Student: A tryptophan sits on a strand of this site, with small nonpolar residues nearby and acidic loops alongside. The target is a DUF3846 domain-containing protein from the Bacillus cereus group, and the binder is a nanobody.

Target sequence: MVLMSDTINVLHLEVEKEFIEKEVAKTDLHTLVGGDLKANNLTDTIVLWSNLNAAVLDLRPNVALVSQGNIYEYVRGNIFFTSVDEESGAAKSISEEEIEWILSKYKMTLNVNDTIAKTLVLN

Starting nanobody: QVQLQESGGGLVQAGGSLRLSCAASGSTGSIVRIDWDRQAPGKQRELVATIFPSGRTNYADSVKGRFTISRDNAKNTVYLQMNSLKPEDTAVYYCNAKAFRGPTDASDYWGQGTQVTVSS

The predicted pose of the binder on its target:
Amino acid sequence: MVLMSDTINVLHLEVEKEFIEKEVAKTDLHTLVGGDLKANNLTDTIVLWSNLNAAVLDLRPNVALVSQGNIYEYVRGNIFFTSVDEESGAAKSISEEEIEWILSKYKMTLNVNDTIAKTLVLN
Amino acid sequence: QVQLQESGGGLVQAGGSLRLSCAASGSTGSIVRIDWDRQAPGKQRELVATIFPSGRTNYADSVKGRFTISRDNAKNTVYLQMNSLKPEDTAVYYCNAKAFRGPTDASDYWGQGTQVTVSS
Repeated sequence: MVLMSDTINVLHLEVEKEFIEKEVAKTDLHTLVGGDLKANNLTDTIVLWSNLNAAVLDLRPNVALVSQGNIYEYVRGNIFFTSVDEESGAAKSISEEEIEWILSKYKMTLNVNDTIAKTLVLN
Repeated sequence: QVQLQESGGGLVQAGGSLRLSCAASGSTGSIVRIDWDRQAPGKQRELVATIFPSGRTNYADSVKGRFTISRDNAKNTVYLQMNSLKPEDTAVYYCNAKAFRGPTDASDYWGQGTQVTVSS
């Protein structure tokens, strides 16, 4: 880590692992998912980042996103979460409150093609 | 990679109403917020209203209670309903989207503007 001012704190989740906080250089964020980044806005301030090419790469399911009792997306591969600056739209360090919100949405696991995925029940 | 097209401007008498539209196309899934701004001749650009992905909104004090920003997700279109218009509302109204351009960076995308003229 050469430039501390160019780092952000993220919540990271690898397939079949546990949530872990990490401080990562902004230029290295893509390594957390193994490629180009895809954004999923979970709230006005929380973004889930995943591999843009997850389907082509046939990455294993990691998280099922649930709204109103229905899974609307399976997010594949390793992921991380950031906040977003509402004024600029740029990603920024996830806060303790945002981490607590994410963890509060984790309700159960599912077996998806022999991979254990976590469910996040967003509403 | 986001294109914005405003419409709905025109000439209206004081006390009247107009509805502006901002149709978004391209990579609309990367949009973090959409703003309506306005600029009167010889004045600085002013933020008028904002809508976020959740539907949450913010307004400038000068328009609260008179203007309403809303969104139709099926049409990728944002609206500005302007009621009780005053001559002071005369300006070019711009739609602005902030959307992810790079991995964690955002860019502004602007429409061409639509003229609103309120006569007394």

How are the variants judged?

Tutor: Structures and outcomes alike come from computation, with nothing measured in a lab. Each variant is compared with the working design, the best so far. Numbering runs sequentially along each chain, without an antibody scheme.

Student: What does R33S+F52Y do? The binder's Arg33 in CDR1 hydrogen-bonds to the backbone of target Glu86, and its Phe52 in CDR2 rests against target Asp44 and Glu86.

Tutor: The pair is predicted to destabilize the complex greatly, leaving no reliable binding mode. Serine probably cannot reach as far as arginine, and tyrosine adds a hydroxyl beside two acids, but either could be responsible.

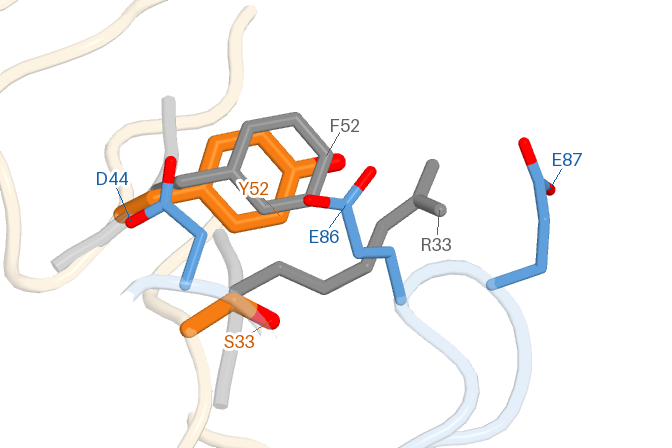
R33S+F52Y near target Asp44, Glu86 and Glu87, with old side chains in gray, new ones in orange and target residues in blue. Here and below, any dashes link polar atoms that lie close in one sampled model; the text counts only contacts that most of the models share.

Student: And V32Y+P103G? The binder's Val32 in CDR1 contacts target Val84 and Gly89, while its Pro103 in CDR3 leans on target Leu37.

Tutor: The modelled interaction gets weaker, and the nanobody's placement becomes uncertain. Tyrosine may be too bulky for valine's space, or glycine may loosen CDR3.

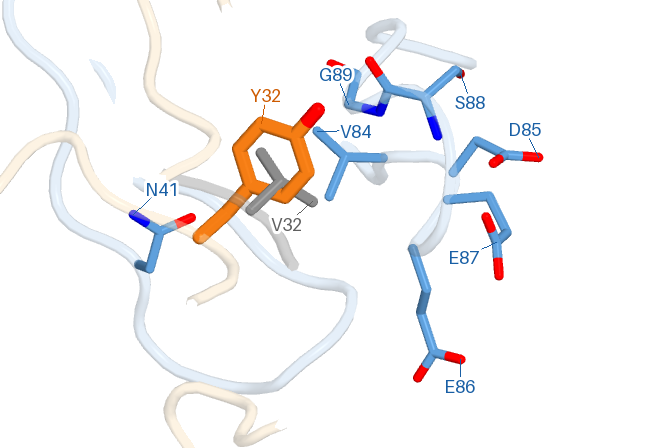
V32Y beside target Asn41 and the stretch from Val84 to Gly89.

Student: What about F52N+P53D in CDR2? The binder's Phe52 lies against target Asp44 and Glu86, and its Pro53 only grazes target Asn41 and Asp44.

Tutor: A large destabilization is predicted, with no dependable pose. The pair removes a broad ring and brings negative charge toward an acidic patch, and both could plausibly hurt.

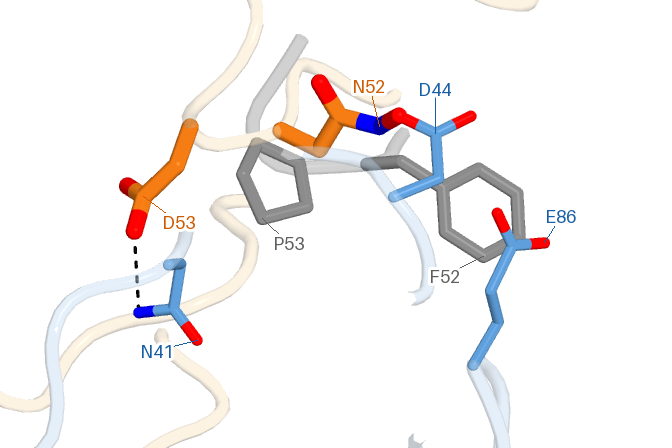
F52N+P53D with target Asn41, Asp44 and Glu86.

Student: V32L+F52L puts leucine at two binder positions: the valine touching target Val84 and Gly89, and the phenylalanine touching target Asp44 and Glu86. How does it fare?

Tutor: The modelled interaction gets much weaker, and no convincing arrangement emerges. Both positions stay hydrophobic, so shape seems to matter at one or both.

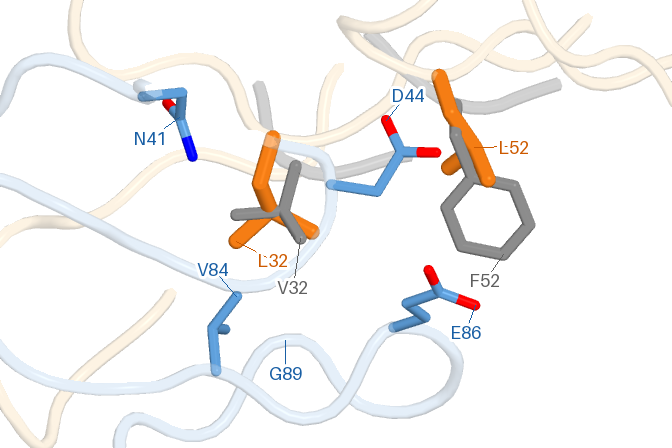
V32L+F52L among target Asn41, Asp44, Val84, Glu86 and Gly89.

Student: The binder's Arg56 in CDR2 forms salt bridges with target Asp44 and Glu86. What happens with R56Y?

Tutor: This mutation alone is predicted to destabilize the complex severely, and the pose is no longer trustworthy. Tyrosine can hydrogen-bond, but it lacks the positive charge that probably lets arginine join two acidic loops.

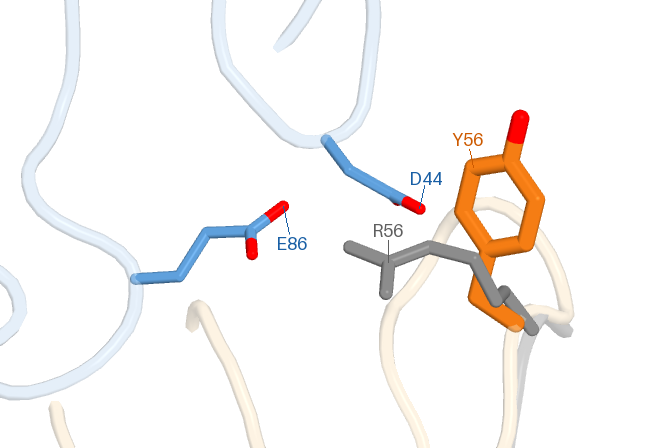
R56Y near target Asp44 and Glu86, with the variant laid onto the earlier design's pose.

Student: How about G29S+T104V? The binder's Gly29 in CDR1 brushes target Asn41, and its Thr104 in CDR3 contacts target Ala91.

Tutor: The modelled interaction gets much stronger, and this becomes the working design. The binder's Ser29 makes a backbone hydrogen bond to target Asn41. Its Val104 nestles against target Lys26, Leu29, Trp49 and Ala91, with a backbone-to-backbone hydrogen bond to that alanine, and its Phe100 now also reaches target Ala90. Swapping threonine's hydroxyl for a methyl likely suits these largely nonpolar surroundings, though the credit cannot be divided between the mutations.

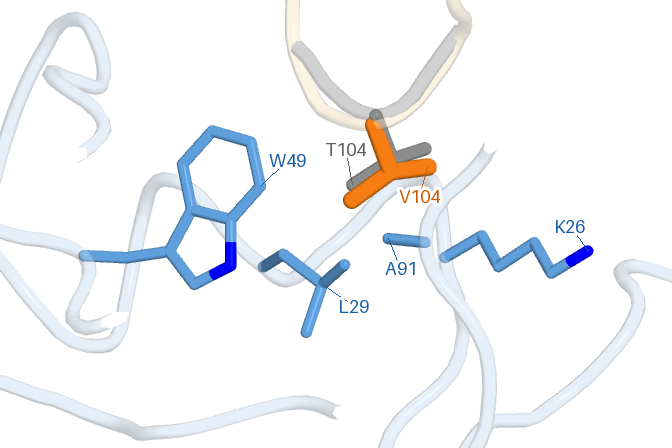
T104V with target Lys26, Leu29, Trp49 and Ala91.

Student: The binder's Phe100 in CDR3 now sits against target Ala39, Val47, Trp49, Ala90 and Ala91. What does F100Y do?

Tutor: It is predicted to destabilize the complex sharply, with no well-defined pose. The only addition is a hydroxyl, which suggests that this hydrophobic patch lacks either room or a hydrogen-bond partner for it.

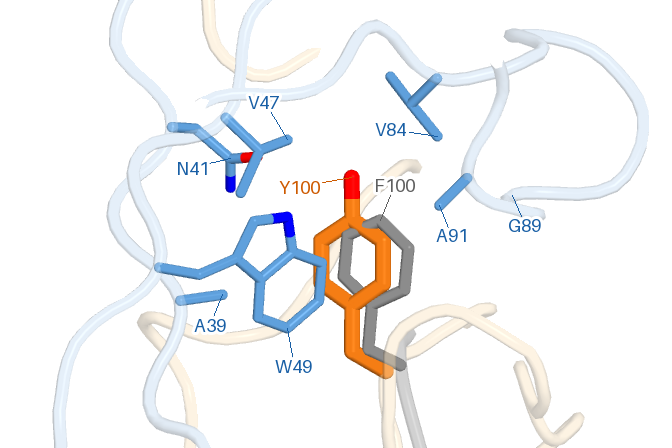
F100Y amid target residues including Ala39, Val47, Trp49 and Val84.

Student: And R33Y+F100M? That replaces the same binder phenylalanine, plus the arginine bonded to the backbone of target Glu86.

Tutor: The modelled interaction gets weaker. The binder's Met100 still contacts target Ala39, Val47, Trp49 and Ala91, and also Val84, but its Tyr33 only skims target Glu86 and Glu87. CDR1 contacts shift too: binder Ser29 rearranges its hydrogen bonds, Ile31 loses its bond to target Asn41, and Val32 leaves target Gly89. Methionine appears able to occupy the patch, so the missing arginine is a suspect, though neither mutation is isolated.

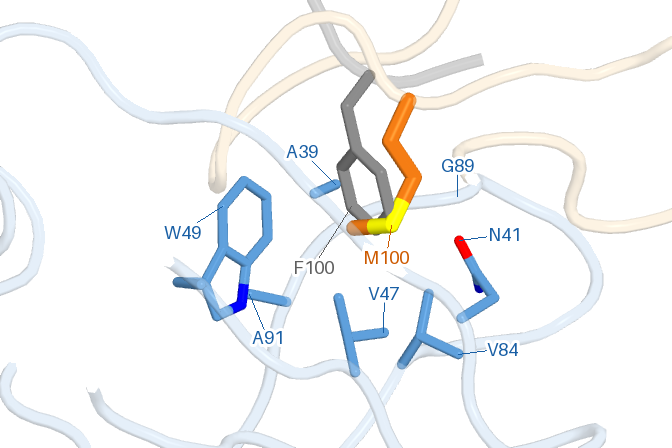
F100M amid target residues including Ala39, Val47, Trp49, Val84 and Ala91.

Student: F52R puts a positive charge where the binder's ring meets target Asp44 and Glu86. What follows?

Tutor: The modelled interaction gets far weaker, without a credible docking. Complementary charge is evidently not enough. The flat ring may supply packing that a flexible arginine cannot, and the binder already has Arg33 and Arg56 nearby.

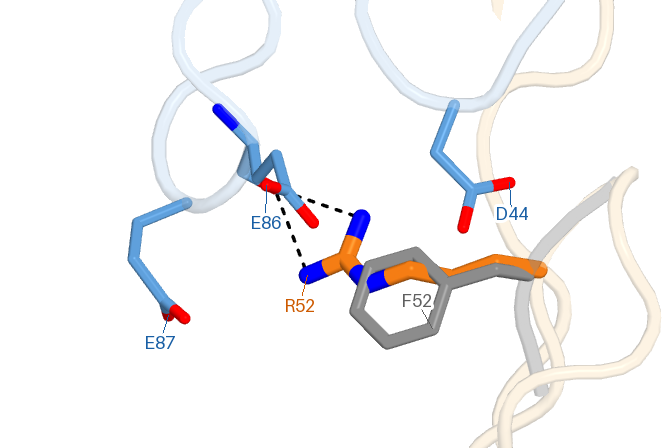
F52R beside target Asp44, Glu86 and Glu87.

Student: The binder's Ser54 in CDR2 hydrogen-bonds to target Asp44 through both backbone and side chain. What about S54D?

Tutor: The prediction is a heavily destabilized complex with no settled pose. A hydroxyl donor becomes a carboxylate facing another carboxylate, so repulsion probably replaces a hydrogen bond.

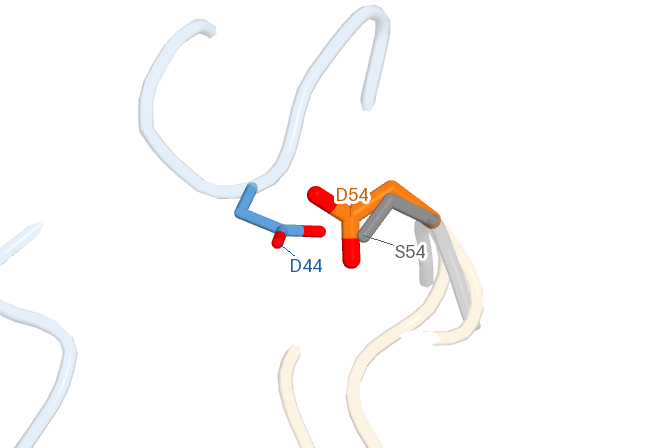
S54D next to target Asp44, with the variant laid onto the earlier design's pose.

Student: And V104D? The binder's valine touches target Lys26, Leu29, Trp49 and Ala91, and bonds to that alanine's backbone.

Tutor: Here the modelled interaction gets much weaker, and the placement is unreliable. Although target Lys26 is close, stripping water from an aspartate beside leucine and tryptophan likely costs more than a salt bridge could repay.

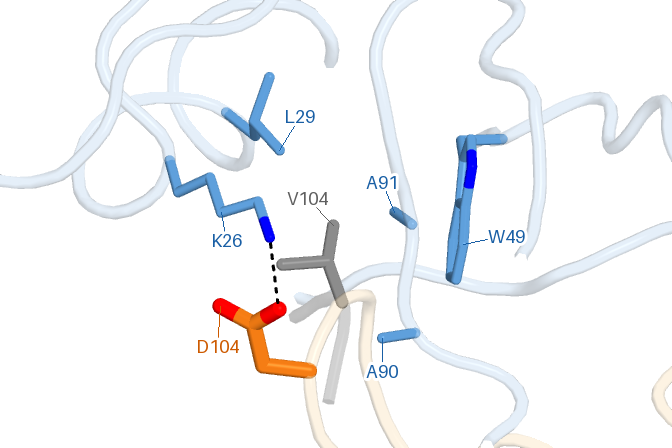
V104D with target Lys26, Leu29, Trp49, Ala90 and Ala91.

Student: What does F100E do, at the binder ring that lies on target Ala39, Val47 and Trp49?

Tutor: It is predicted to destabilize the complex greatly, and no clear binding mode remains. Glutamate gives up the ring and brings charge to a nonpolar surface. As with tyrosine, a polar tip seems unwelcome.

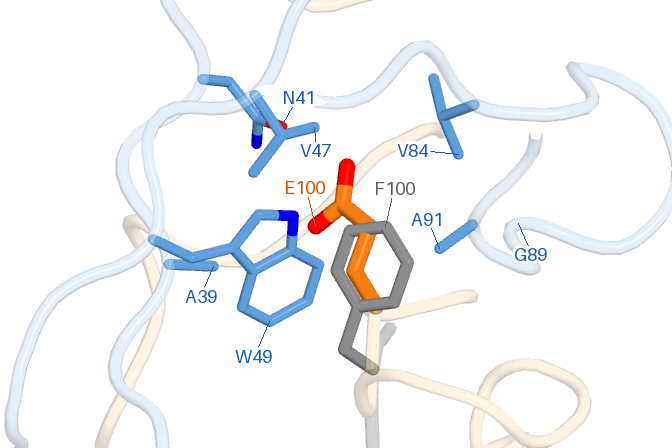
F100E amid target residues including Ala39, Val47, Trp49 and Val84.

Student: F52R+F100Y changes both binder rings, one by target Asp44 and Glu86, the other by target Trp49. How do they behave together?

Tutor: The modelled interaction gets far weaker, again with an uncertain pose. Each mutation is damaging alone, and there is no sign that either compensates for the other.

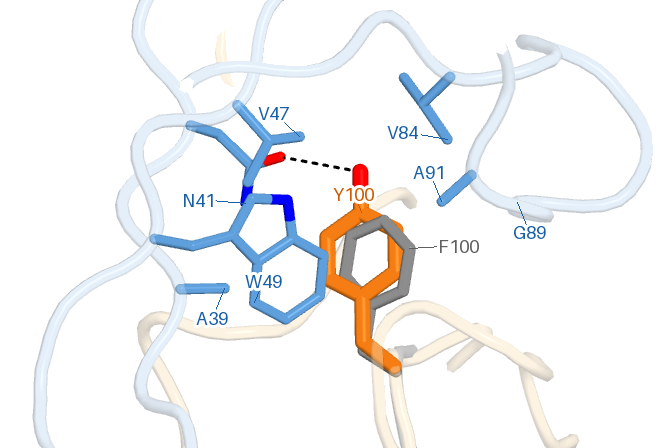
F100Y, from the F52R+F100Y variant, near target Ala39, Val47, Trp49 and Val84.

Student: In the working design, the binder's Pro103 makes only glancing contact with target Leu37 and Trp49. What about P103S?

Tutor: That is predicted to stabilize the complex, and it joins G29S+T104V in the working design. The serine itself hardly touches target Trp49. However, the binder's Asp105 gains a salt bridge with target Lys26, contact with Ala90 and a hydrogen bond to the backbone of Ala91, while its Phe100 lets go of those alanines. Removing proline's constraint may let CDR3 settle differently. Flexibility is no guarantee, since glycine here, paired with V32Y, weakens the modelled interaction.

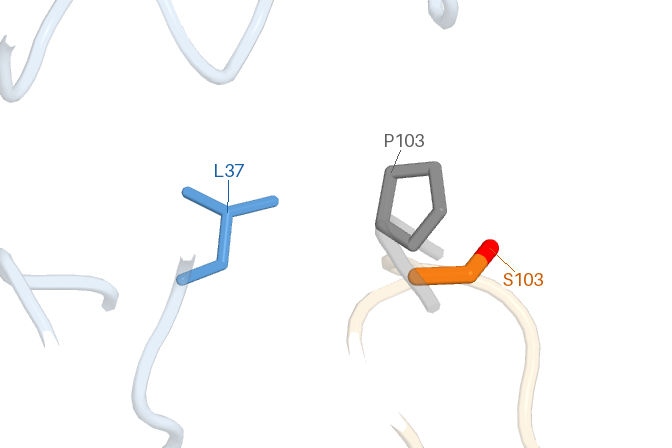
P103S near target Leu37.

Student: What does R56F do, at the binder arginine bridging target Asp44 and Glu86?

Tutor: A large destabilization is predicted, and the nanobody finds no firm position. Phenylalanine, like tyrosine, cannot form salt bridges, which supports the inference that charge matters here.

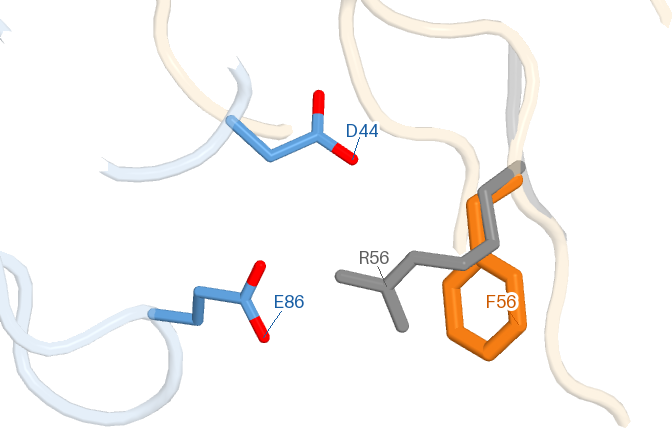
R56F near target Asp44 and Glu86, with the variant laid onto the earlier design's pose.

Student: And T28I+N58D? Neither the binder's Thr28 in CDR1 nor its Asn58 in CDR2 has a persistent contact with the target.

Tutor: The modelled interaction gets stronger, so both mutations enter the working design. Neither new residue holds a contact either. Elsewhere, the binder's Ser30 now rests on target Ala39 and hydrogen-bonds to its backbone, its Val32 reaches target Glu86, and its Ser29 loses the bond to target Asn41. The effect may be indirect, as the mutated residues' contacts do not explain it.

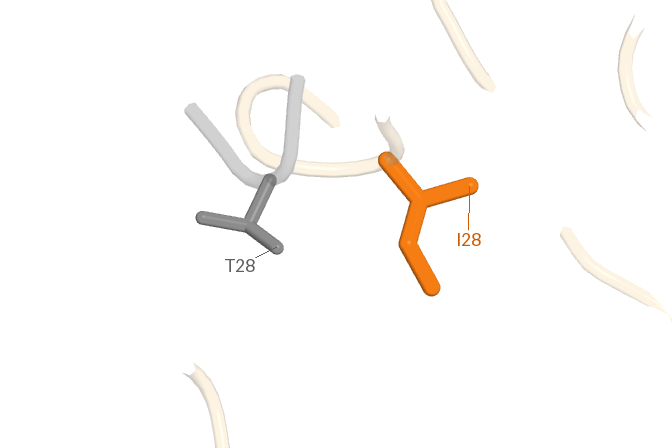
T28I, with no target residue close enough to be drawn.

Student: Which design is best overall?

Tutor: The one carrying T28I+G29S+N58D+P103S+T104V. Its modelled interaction is much stronger than the starting nanobody's, and its interface is predicted with confidence.

Final nanobody: QVQLQESGGGLVQAGGSLRLSCAASGSISSIVRIDWDRQAPGKQRELVATIFPSGRTDYADSVKGRFTISRDNAKNTVYLQMNSLKPEDTAVYYCNAKAFRGSVDASDYWGQGTQVTVSS

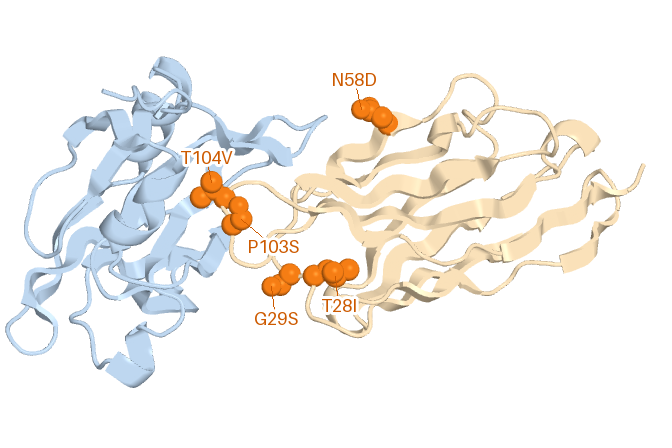
The whole final complex, with the target in pale blue, the binder in pale orange and side chains that differ from the start as orange spheres.

Student: So what does this target want from a binder?

Tutor: The predictions favor nonpolar side chains around the target's Trp49. The binder's Phe100 covers target Ala39, Val47, Trp49 and Val84, and its Val104 fits against target Leu29, Trp49, Phe80 and Ala91. Serine is preferred to proline at binder position 103, with the binder's Asp105 pairing with target Lys26.

At the target's Asp44 and Glu86, they favor a binder with positive Arg56, a small hydrogen-bond donor in Ser54, and the flat ring of Phe52. The binder's Arg33, which bonds to target Glu86 and forms a salt bridge with Glu87, and its compact Val32 also look worth keeping, though both are only changed alongside other mutations.

They disfavor acids at binder positions 54, 100 and 104, a hydroxyl on the ring at 100, aromatics in place of the charge at 56, and arginine in place of the ring at 52.